Engineer: The target is the SGNH hydrolase domain-containing protein from Acinetobacter baumannii.

Target sequence: MQQSHIKLIVIGDSHTEAMIPAIQKALPRESALIDWTYSGCPTVENIKKINNPDFKCGEVISKFTKKIKKYPHTPILIINRINVLFHGAKDGDSDIVHPIRYIDKPFKAYNAEYEKTMKEAYINTLCKFSENNEVYVTRPIPEFPVNVPKILVHREIMRSSTPLTITREAHIKRSRLAWEAQDEAAKKCGIKILDTTNFFAIKKFVILGIKGFHYILMMII

Starting minibinder: GESEAERIKREQLESLRSFLRLARKTWPDPRLSRLSVTPYVDEDGEEGILMSAVLVSPDGKDPVERLHSLSISPVIDLDQAAIEAIRREVFG

Folding the sequences together gives this model.
């Protein structure tokens, strides 16, 4: 019997957590992975929400940037609905109008100062993870106007042929800031980008296994 | 002799033991808060056993840690008493 080995650390949100079985299938036999996925959590240190003391995401990510030093060279896979960081969540109407996320102090508007602050915080966090580890970041996963996990379960049960899609153009346009941040992080600190846009934006969504995604994951190991 | 089902069950329990030993070694002084050993069947019908461990620090101050592993094997009923015995063997 082969001894189990940690082959991957996965960071992300609830959409990422739903992908864990598919990610596991792509790993070598008897591999283990560490699951650092937390609901609603962008991969950004010290991020806070206005009037929400129970939002622990920023603290958790900051602790993980320190704990990762115990796993030198283990690959890290980061999958996020990261467009929410820059533009707010579609399922939270107030979040769209006024930013509720901040680092040092709250913002009054989604303006250039907000964008710069969040972009820098995201890049800096990615770079911290990459100090002793290969970091792989997927392009932003799509956002939908409704709760995607519930809709996908309902559609599967009813065997609906209607796809849950956002137009490729709308997704790319909304993703501009996140793509720029990821490209800058790749330049600055050598993180690697996995462009999975065609798998998420066209047909397959975060909770479904993707055969092409399996092939990409095998390249990490 | 040992039936095929008995051999598969033994091999699955040994995979679980290896997984739990890895979890114990991965974190200093961990407490095993939850263990899940679940049949897994993918969209192509390939069978396996998904093992998931939730670990907490002794003082509760560190974030909860989760470890996952998938062993590809035929799905059979797992002996809960044997699973608990391995949990006690590794974590006390």
């Amino acid at each position: 019997m082969q001894q189990s080995h940690i082959k991957l650390i996965v960071i992300g949100d609830s959409h990422t957590e739903a992908m864990i079985p598919a990610i596991q299938k792509a790993l070598p036999r008897e591999s283990a992975l560490i699951d650092w996925t937390y609901s609603g959590c962008p991969t950004v240190e010290n991020i806070k929400k206005i009037n929400n003391p129970d939002f622990k995401c920023g603290e958790v990510i900051s602790k993980f940037t320190k704990k990762i030093k115990k796993y030198p060279h283990t690959p890290i896979l980061i999958i996020n609905r990261i467009n929410v960081l820059f533009h707010g969540a579609k399922d939270g109407d107030s979040d769209i109008v006024h930013p509720i996320r901040y680092i040092d102090k709250p913002f009054k508007a989604y303006n250039a100062e907000y964008e710069k602050t969040m972009k820098e915080a995201y890049i800096n966090t990615l770079c911290k993870f990459s100090e002793n580890n290969e970091v792989y970041v997927t392009r932003p996963i799509p956002e939908f106007p409704v709760n995607v996990p519930k809709i996908l379960v309902h559609r599967e049960i009813m065997r609906s042929s209607t796809p849950l899609t956002i137009t490729r153009e709308a997704h790319i346009k909304r993703s501009r800031l996140a793509w720029e941040a990821q490209d800058e992080a790749a330049k600055k600190c050598g993180i690697k980008i996995l462009d999975t846009t065609n798998f998420f934006a066209i047909k397959k969504f975060v909770i479904l296994g993707i055969k092409g995604f399996h092939y990409i994951l095998m390249m990490i190991i | 002799g040992e039936s095929e089902a008995e051999r598969i069950k033994r091999e699955q329990l040994e995979s679980l033991r290896s997984f739990l030993r890895l979890a114990r070694k991965t974190w200093p002084d961990p407490r095993l808060s939850r263990l899940s050993v679940t049949p897994y069947v993918d969209e192509d019908g390939e069978e396996g056993i998904l093992m998931s461990a939730v670990l907490v620090s002794p003082d509760g101050k560190d974030p909860v840690e989760r470890l996952h592993s998938l062993s590809i094997s035929p799905v059979i009923d797992l002996d809960q008493a044997a699973i608990e015995a391995i949990r006690r063997e590794v974590f006390g």

Analyst: All structures and binding effects discussed here are predicted by computation, not measured.

Engineer: The first mutant combines Leu22→Tyr and Glu46→Gln. In the starting design, our reference, helical Leu22 packs against the target's Ile6, and strand residue Glu46 forms a salt bridge with the target's Lys25. What happens?

Analyst: The pair is predicted to destabilize the complex severely, leaving no reliable pose. Tyrosine may be too bulky beside Ile6, and glutamine lacks the charge for a salt bridge, but their effects can't be separated.

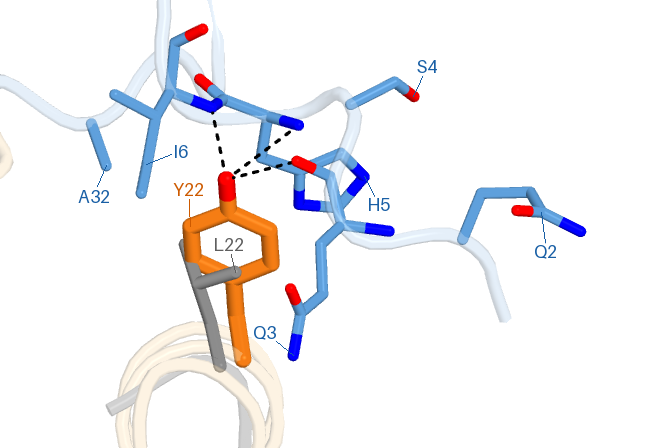
Leu22→Tyr near the target's Ile6 and Ala32, with the old side chain gray, the new one orange and target residues blue. Throughout, dashed lines are the polar contacts of just the one model drawn; the text counts only contacts that most of the models share.

Engineer: What about Phe19→Thr with Thr26→His, both in the first helix? Phe19 has no steady target contact, while Thr26 rests on the target's Ile6 and Tyr71 and hydrogen-bonds to Tyr71 through its backbone.

Analyst: By the model, this mutant is far less likely to bind, and its placement is uncertain. Histidine might crowd the space threonine fills, or losing phenylalanine might loosen the binder's fold.

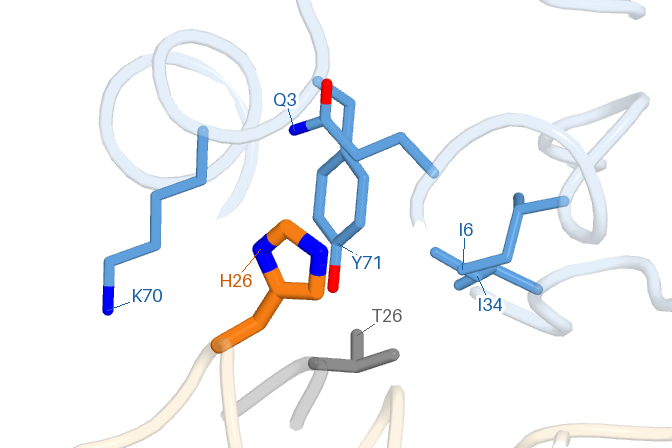
Thr26→His with the target's Ile6, Ile34 and Tyr71.

Engineer: Next are two loop replacements, Trp27→Phe and Asp62→Glu. Trp27 lies against the target's Ile34 and Lys67, and Asp62 only grazes the target's Lys63.

Analyst: It underperforms badly in silico, with no dependable pose to inspect. Both replacements keep their chemical class, so size or loop geometry may matter, though I can't say at which position.

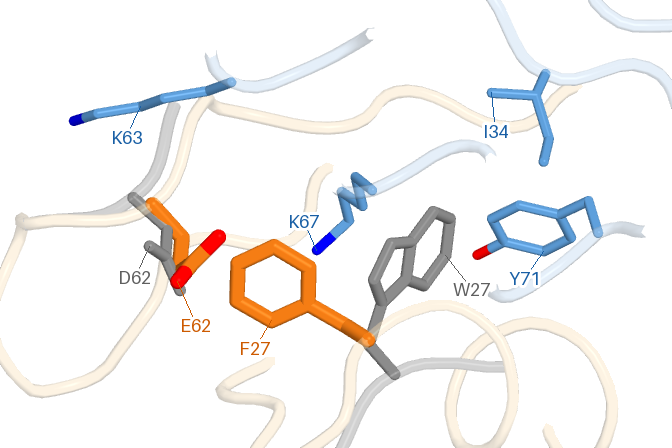
Trp27→Phe and Asp62→Glu with the target's Ile34, Lys63, Lys67 and Tyr71.

Engineer: And Pro28→Ser with Val54→Glu? Pro28, in a loop, brushes the target's Lys70. Val54, on the second strand, makes no lasting target contact.

Analyst: Together they are predicted to stabilize the complex, so both carry forward in a new reference. Neither new residue steadily touches the target, although the binder's Glu65 gains packing against the target's Trp36. The effect may be indirect, and neither replacement can take the credit alone.

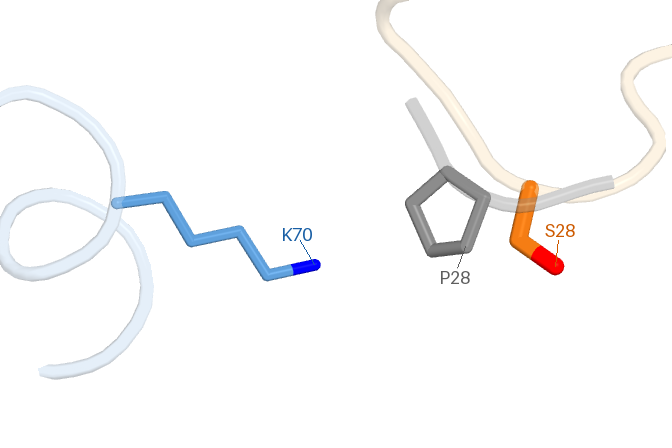
Pro28→Ser beside the target's Lys70.

Engineer: In this reference, the binder's Trp27 packs on the target's Ile34. How does Trp27→Glu fare?

Analyst: Predicted stability hardly changes, and the reference stays. Glu27 forms a salt bridge with the target's Lys67. The Ile34 packing goes, as do contacts elsewhere with the target's Ala32, Trp36 and Lys63. The new charge pair may offset those losses.

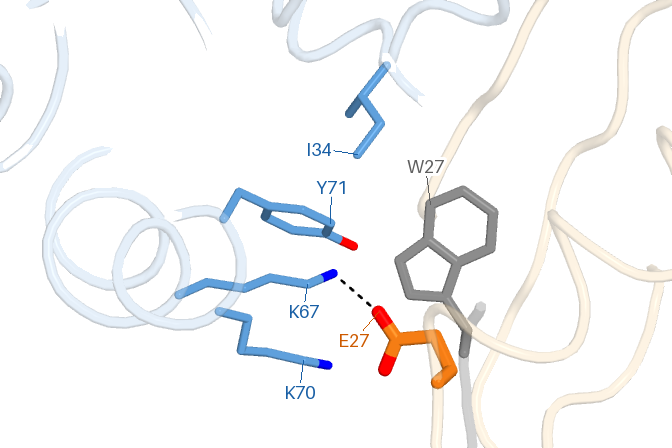
Trp27→Glu with the target's Ile34, Lys67 and Tyr71.

Engineer: On the binder's third strand, Glu65 hydrogen-bonds to the target's Trp36, packs against Trp36 and Phe64, and forms a salt bridge with Lys67. What does Glu65→Asp do?

Analyst: The mutant performs about equally in silico, so Glu65 remains. The shorter aspartate loses the packing but keeps the hydrogen bond and salt bridge, suggesting that the carboxylate matters more than the chain's length.

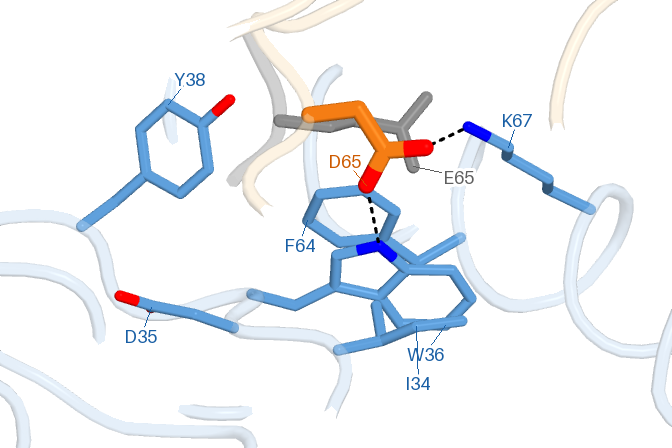
Glu65→Asp with the target's Trp36, Phe64 and Lys67.

Engineer: Consider Leu22→Phe with Asp62→Phe. Leu22 now touches the target's Gln3 and Ile6, while Asp62 has no consistent partner.

Analyst: Binding becomes much less likely, by the model, and no trustworthy pose emerges. A ring may fit poorly at position 22, or the loop may need its aspartate. This mutant can't distinguish the two.

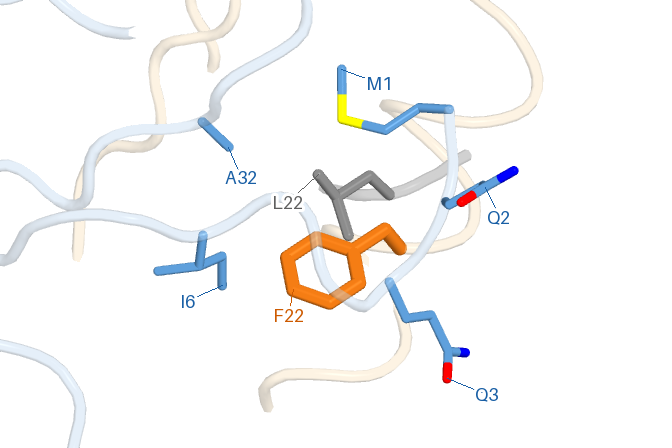
Leu22→Phe with the target's Met1, Gln3 and Ile6.

Engineer: The binder's Arg66, on the third strand, forms salt bridges with the target's Glu17 and Asp35. It also packs on Asp35, pairs with its backbone, and hydrogen-bonds to Thr37. What about Arg66→Ala?

Analyst: That is predicted to destabilize the complex greatly, and the binder has no convincing placement. Alanine could still pair through its backbone, so the likely loss is the long, positive side chain reaching into this acidic patch.

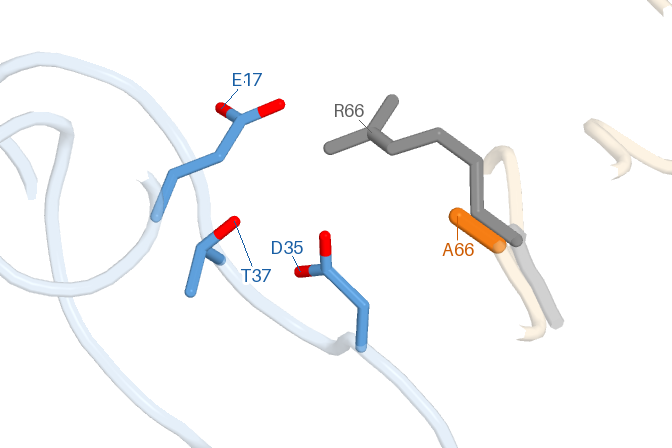
Arg66→Ala with the target's Glu17, Asp35 and Thr37.

Engineer: What of Glu65→Val, replacing the glutamate that meets the target's Trp36, Phe64 and Lys67?

Analyst: It underperforms by a wide margin in silico. Valine still packs on Trp36 and Phe64 but makes neither the hydrogen bond nor the salt bridge. Aspartate does the reverse and holds level, so the polar interactions appear to be what counts.

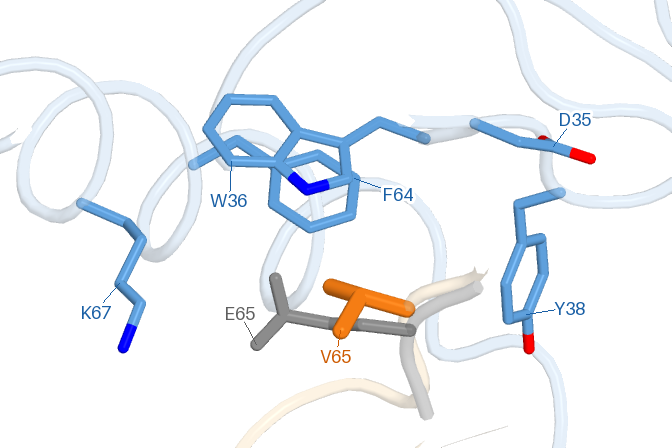
Glu65→Val with the target's Trp36, Phe64 and Lys67.

Engineer: And Arg66→Lys, where the arginine engages the target's Glu17, Asp35 and Thr37?

Analyst: By the model, it is about as likely to bind, and the reference is unchanged. Lysine keeps the salt bridges and the packing and backbone pairing with Asp35, but loses the hydrogen bonds to Thr37. Nearby, the binder's Glu65 shifts its packing from the target's Trp36 to Lys67. Set beside alanine, this suggests that charge and reach matter more than bonding to Thr37.

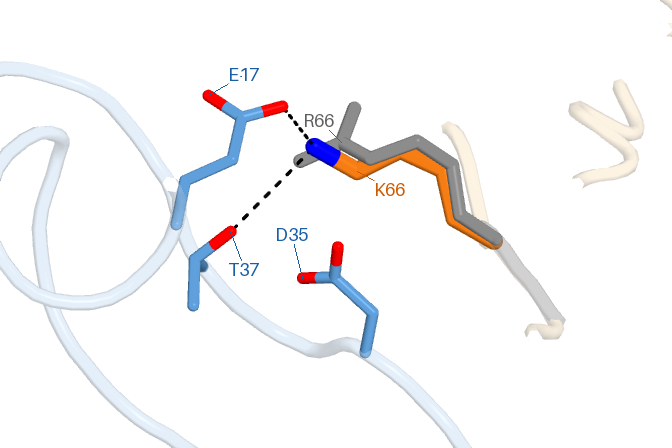
Arg66→Lys with the target's Glu17, Asp35 and Thr37.

Engineer: The binder's own Lys25, in the first helix, has no stable contact with the target. How does Lys25→Trp compare?

Analyst: The model makes it less likely to bind. Tryptophan reaches the target's Gln3, while the binder's Leu67 loses contact with the target's Ile6. The large ring may trade useful hydrophobic packing for a less useful contact near the target's N-terminus.

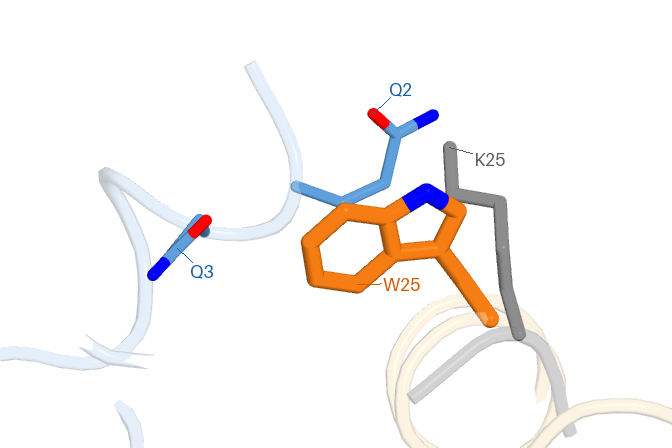
The binder's Lys25→Trp near the target's Gln2 and Gln3.

Engineer: What about Leu22→Phe by itself, in place of the leucine lying against the target's Gln3 and Ile6?

Analyst: Strong destabilization of the complex is predicted. Phenylalanine packs on the target's Met1 and Ile6 and leaves Gln3, while the binder's Glu65 adds packing on the target's Lys67. Those contacts don't explain such a drop, but every mutant with a ring at position 22 does badly, so leucine's shape probably fits better. This replacement could account for the earlier result with Asp62→Phe, whose own effect remains unknown.

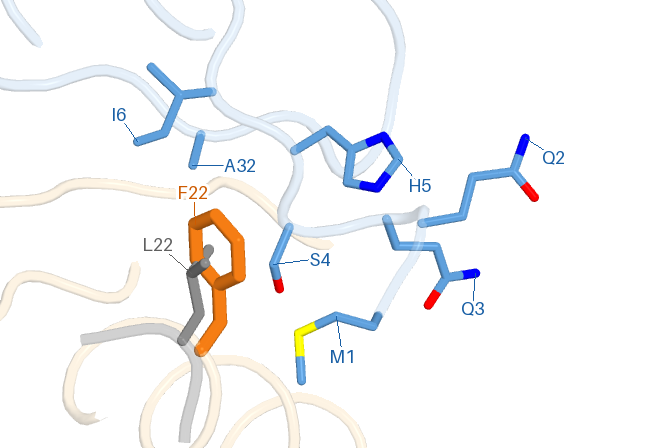
Leu22→Phe with the target's Met1, Gln3, Ile6 and Ala32.

Engineer: Pro30 sits in a binder loop with no regular target contact. What comes of Pro30→Phe?

Analyst: It outperforms the reference in silico and takes its place, so Phe30 carries forward. Phenylalanine makes no steady target contact either. Elsewhere, the binder's Leu50 gains packing on the target's Pro21, and its Glu65 stops packing on the target's Trp36. Replacing proline may let the binder settle differently, but the contacts offer no direct explanation.

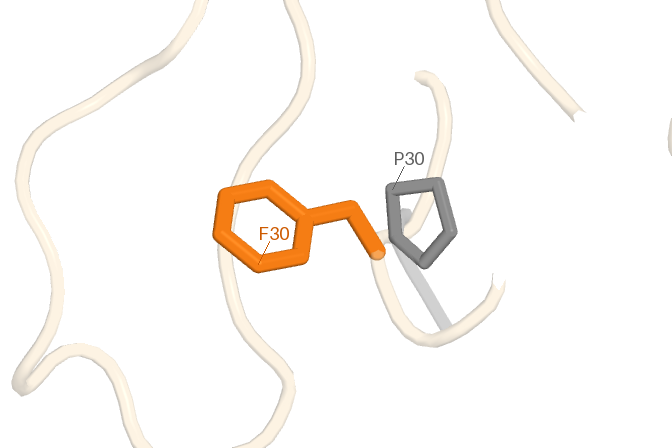
Pro30→Phe, with no target residue close enough to be drawn.

Engineer: In another binder loop, Asp44 forms a salt bridge with the target's Lys211. And Asp44→Glu?

Analyst: The complex is predicted to be about as stable as before, so Asp44 stays. Glutamate only skims Lys211, and the binder's Asp42 loses its packing on the target's Lys25. That salt bridge seems to contribute little.

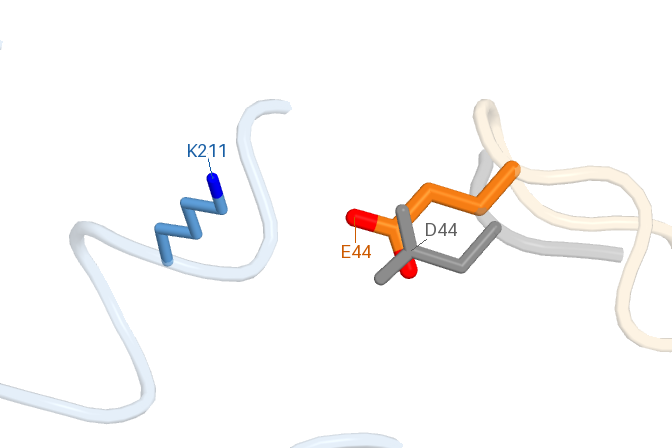
Asp44→Glu beside the target's Lys211.

Engineer: Now take Phe19→Tyr with Leu67→Asn. Phe19 lightly touches the target's Met1, while Leu67, on the third strand, packs against the target's Ile6, Ala32 and Ile34.

Analyst: This mutant heavily underperforms in silico and yields no credible pose. A polar asparagine would suit that hydrophobic patch poorly. However, Phe19 changes in an earlier unfavorable pair too, so it may share the blame.

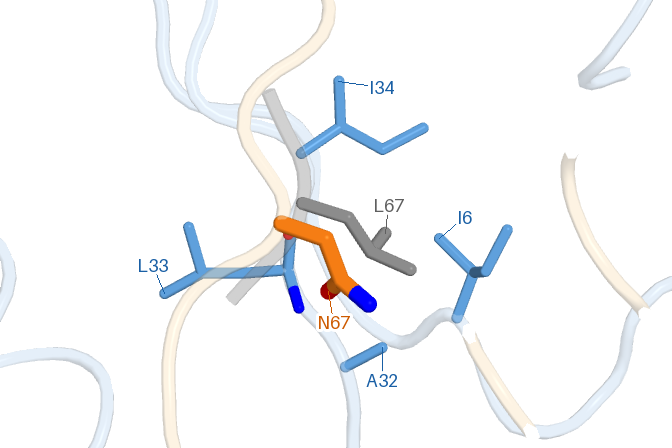
Leu67→Asn with the target's Ile6, Ala32, Leu33 and Ile34.

Engineer: Which design comes out best overall?

Analyst: The one carrying Pro28→Ser, Pro30→Phe and Val54→Glu. By the model, it is far more likely to bind than the starting design, and its interface is confidently predicted, although none of the new residues steadily contacts the target.

Final sequence: GESEAERIKREQLESLRSFLRLARKTWSDFRLSRLSVTPYVDEDGEEGILMSAELVSPDGKDPVERLHSLSISPVIDLDQAAIEAIRREVFG

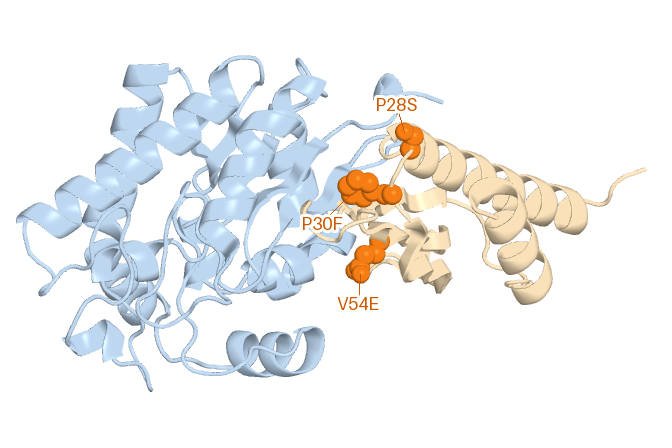
The whole final complex, with the target pale blue, the binder pale orange and side chains that differ from the start as orange spheres.

Engineer: So what does this target want from a binder?

Analyst: The predictions favor a binder strand that pairs with the target's own, through the backbones of Arg66 and His68 against the target's Asp35 and Leu33. Position 65 wants an acid, glutamate or aspartate, facing the target's Trp36 and Lys67. Position 66 wants a long positive side chain, arginine or lysine, for the target's Glu17 and Asp35.

The binder's Leu22 and Leu67 cover the hydrophobic patch around the target's Ile6, with Thr26 against the target's Tyr71. The binder's Asp42 and Glu46 pair with the target's Lys25. Among these, only Leu22 is changed in isolation, so the case for the others is less certain. Position 27 accepts tryptophan or glutamate, and position 44 either acid.

The predictions argue against aromatic rings at binder position 22, tryptophan at 25, valine at 65 and alanine at 66. They favor preserving the central charge pairs and leucine packing while varying residues just outside the interface, such as the loop after the first helix.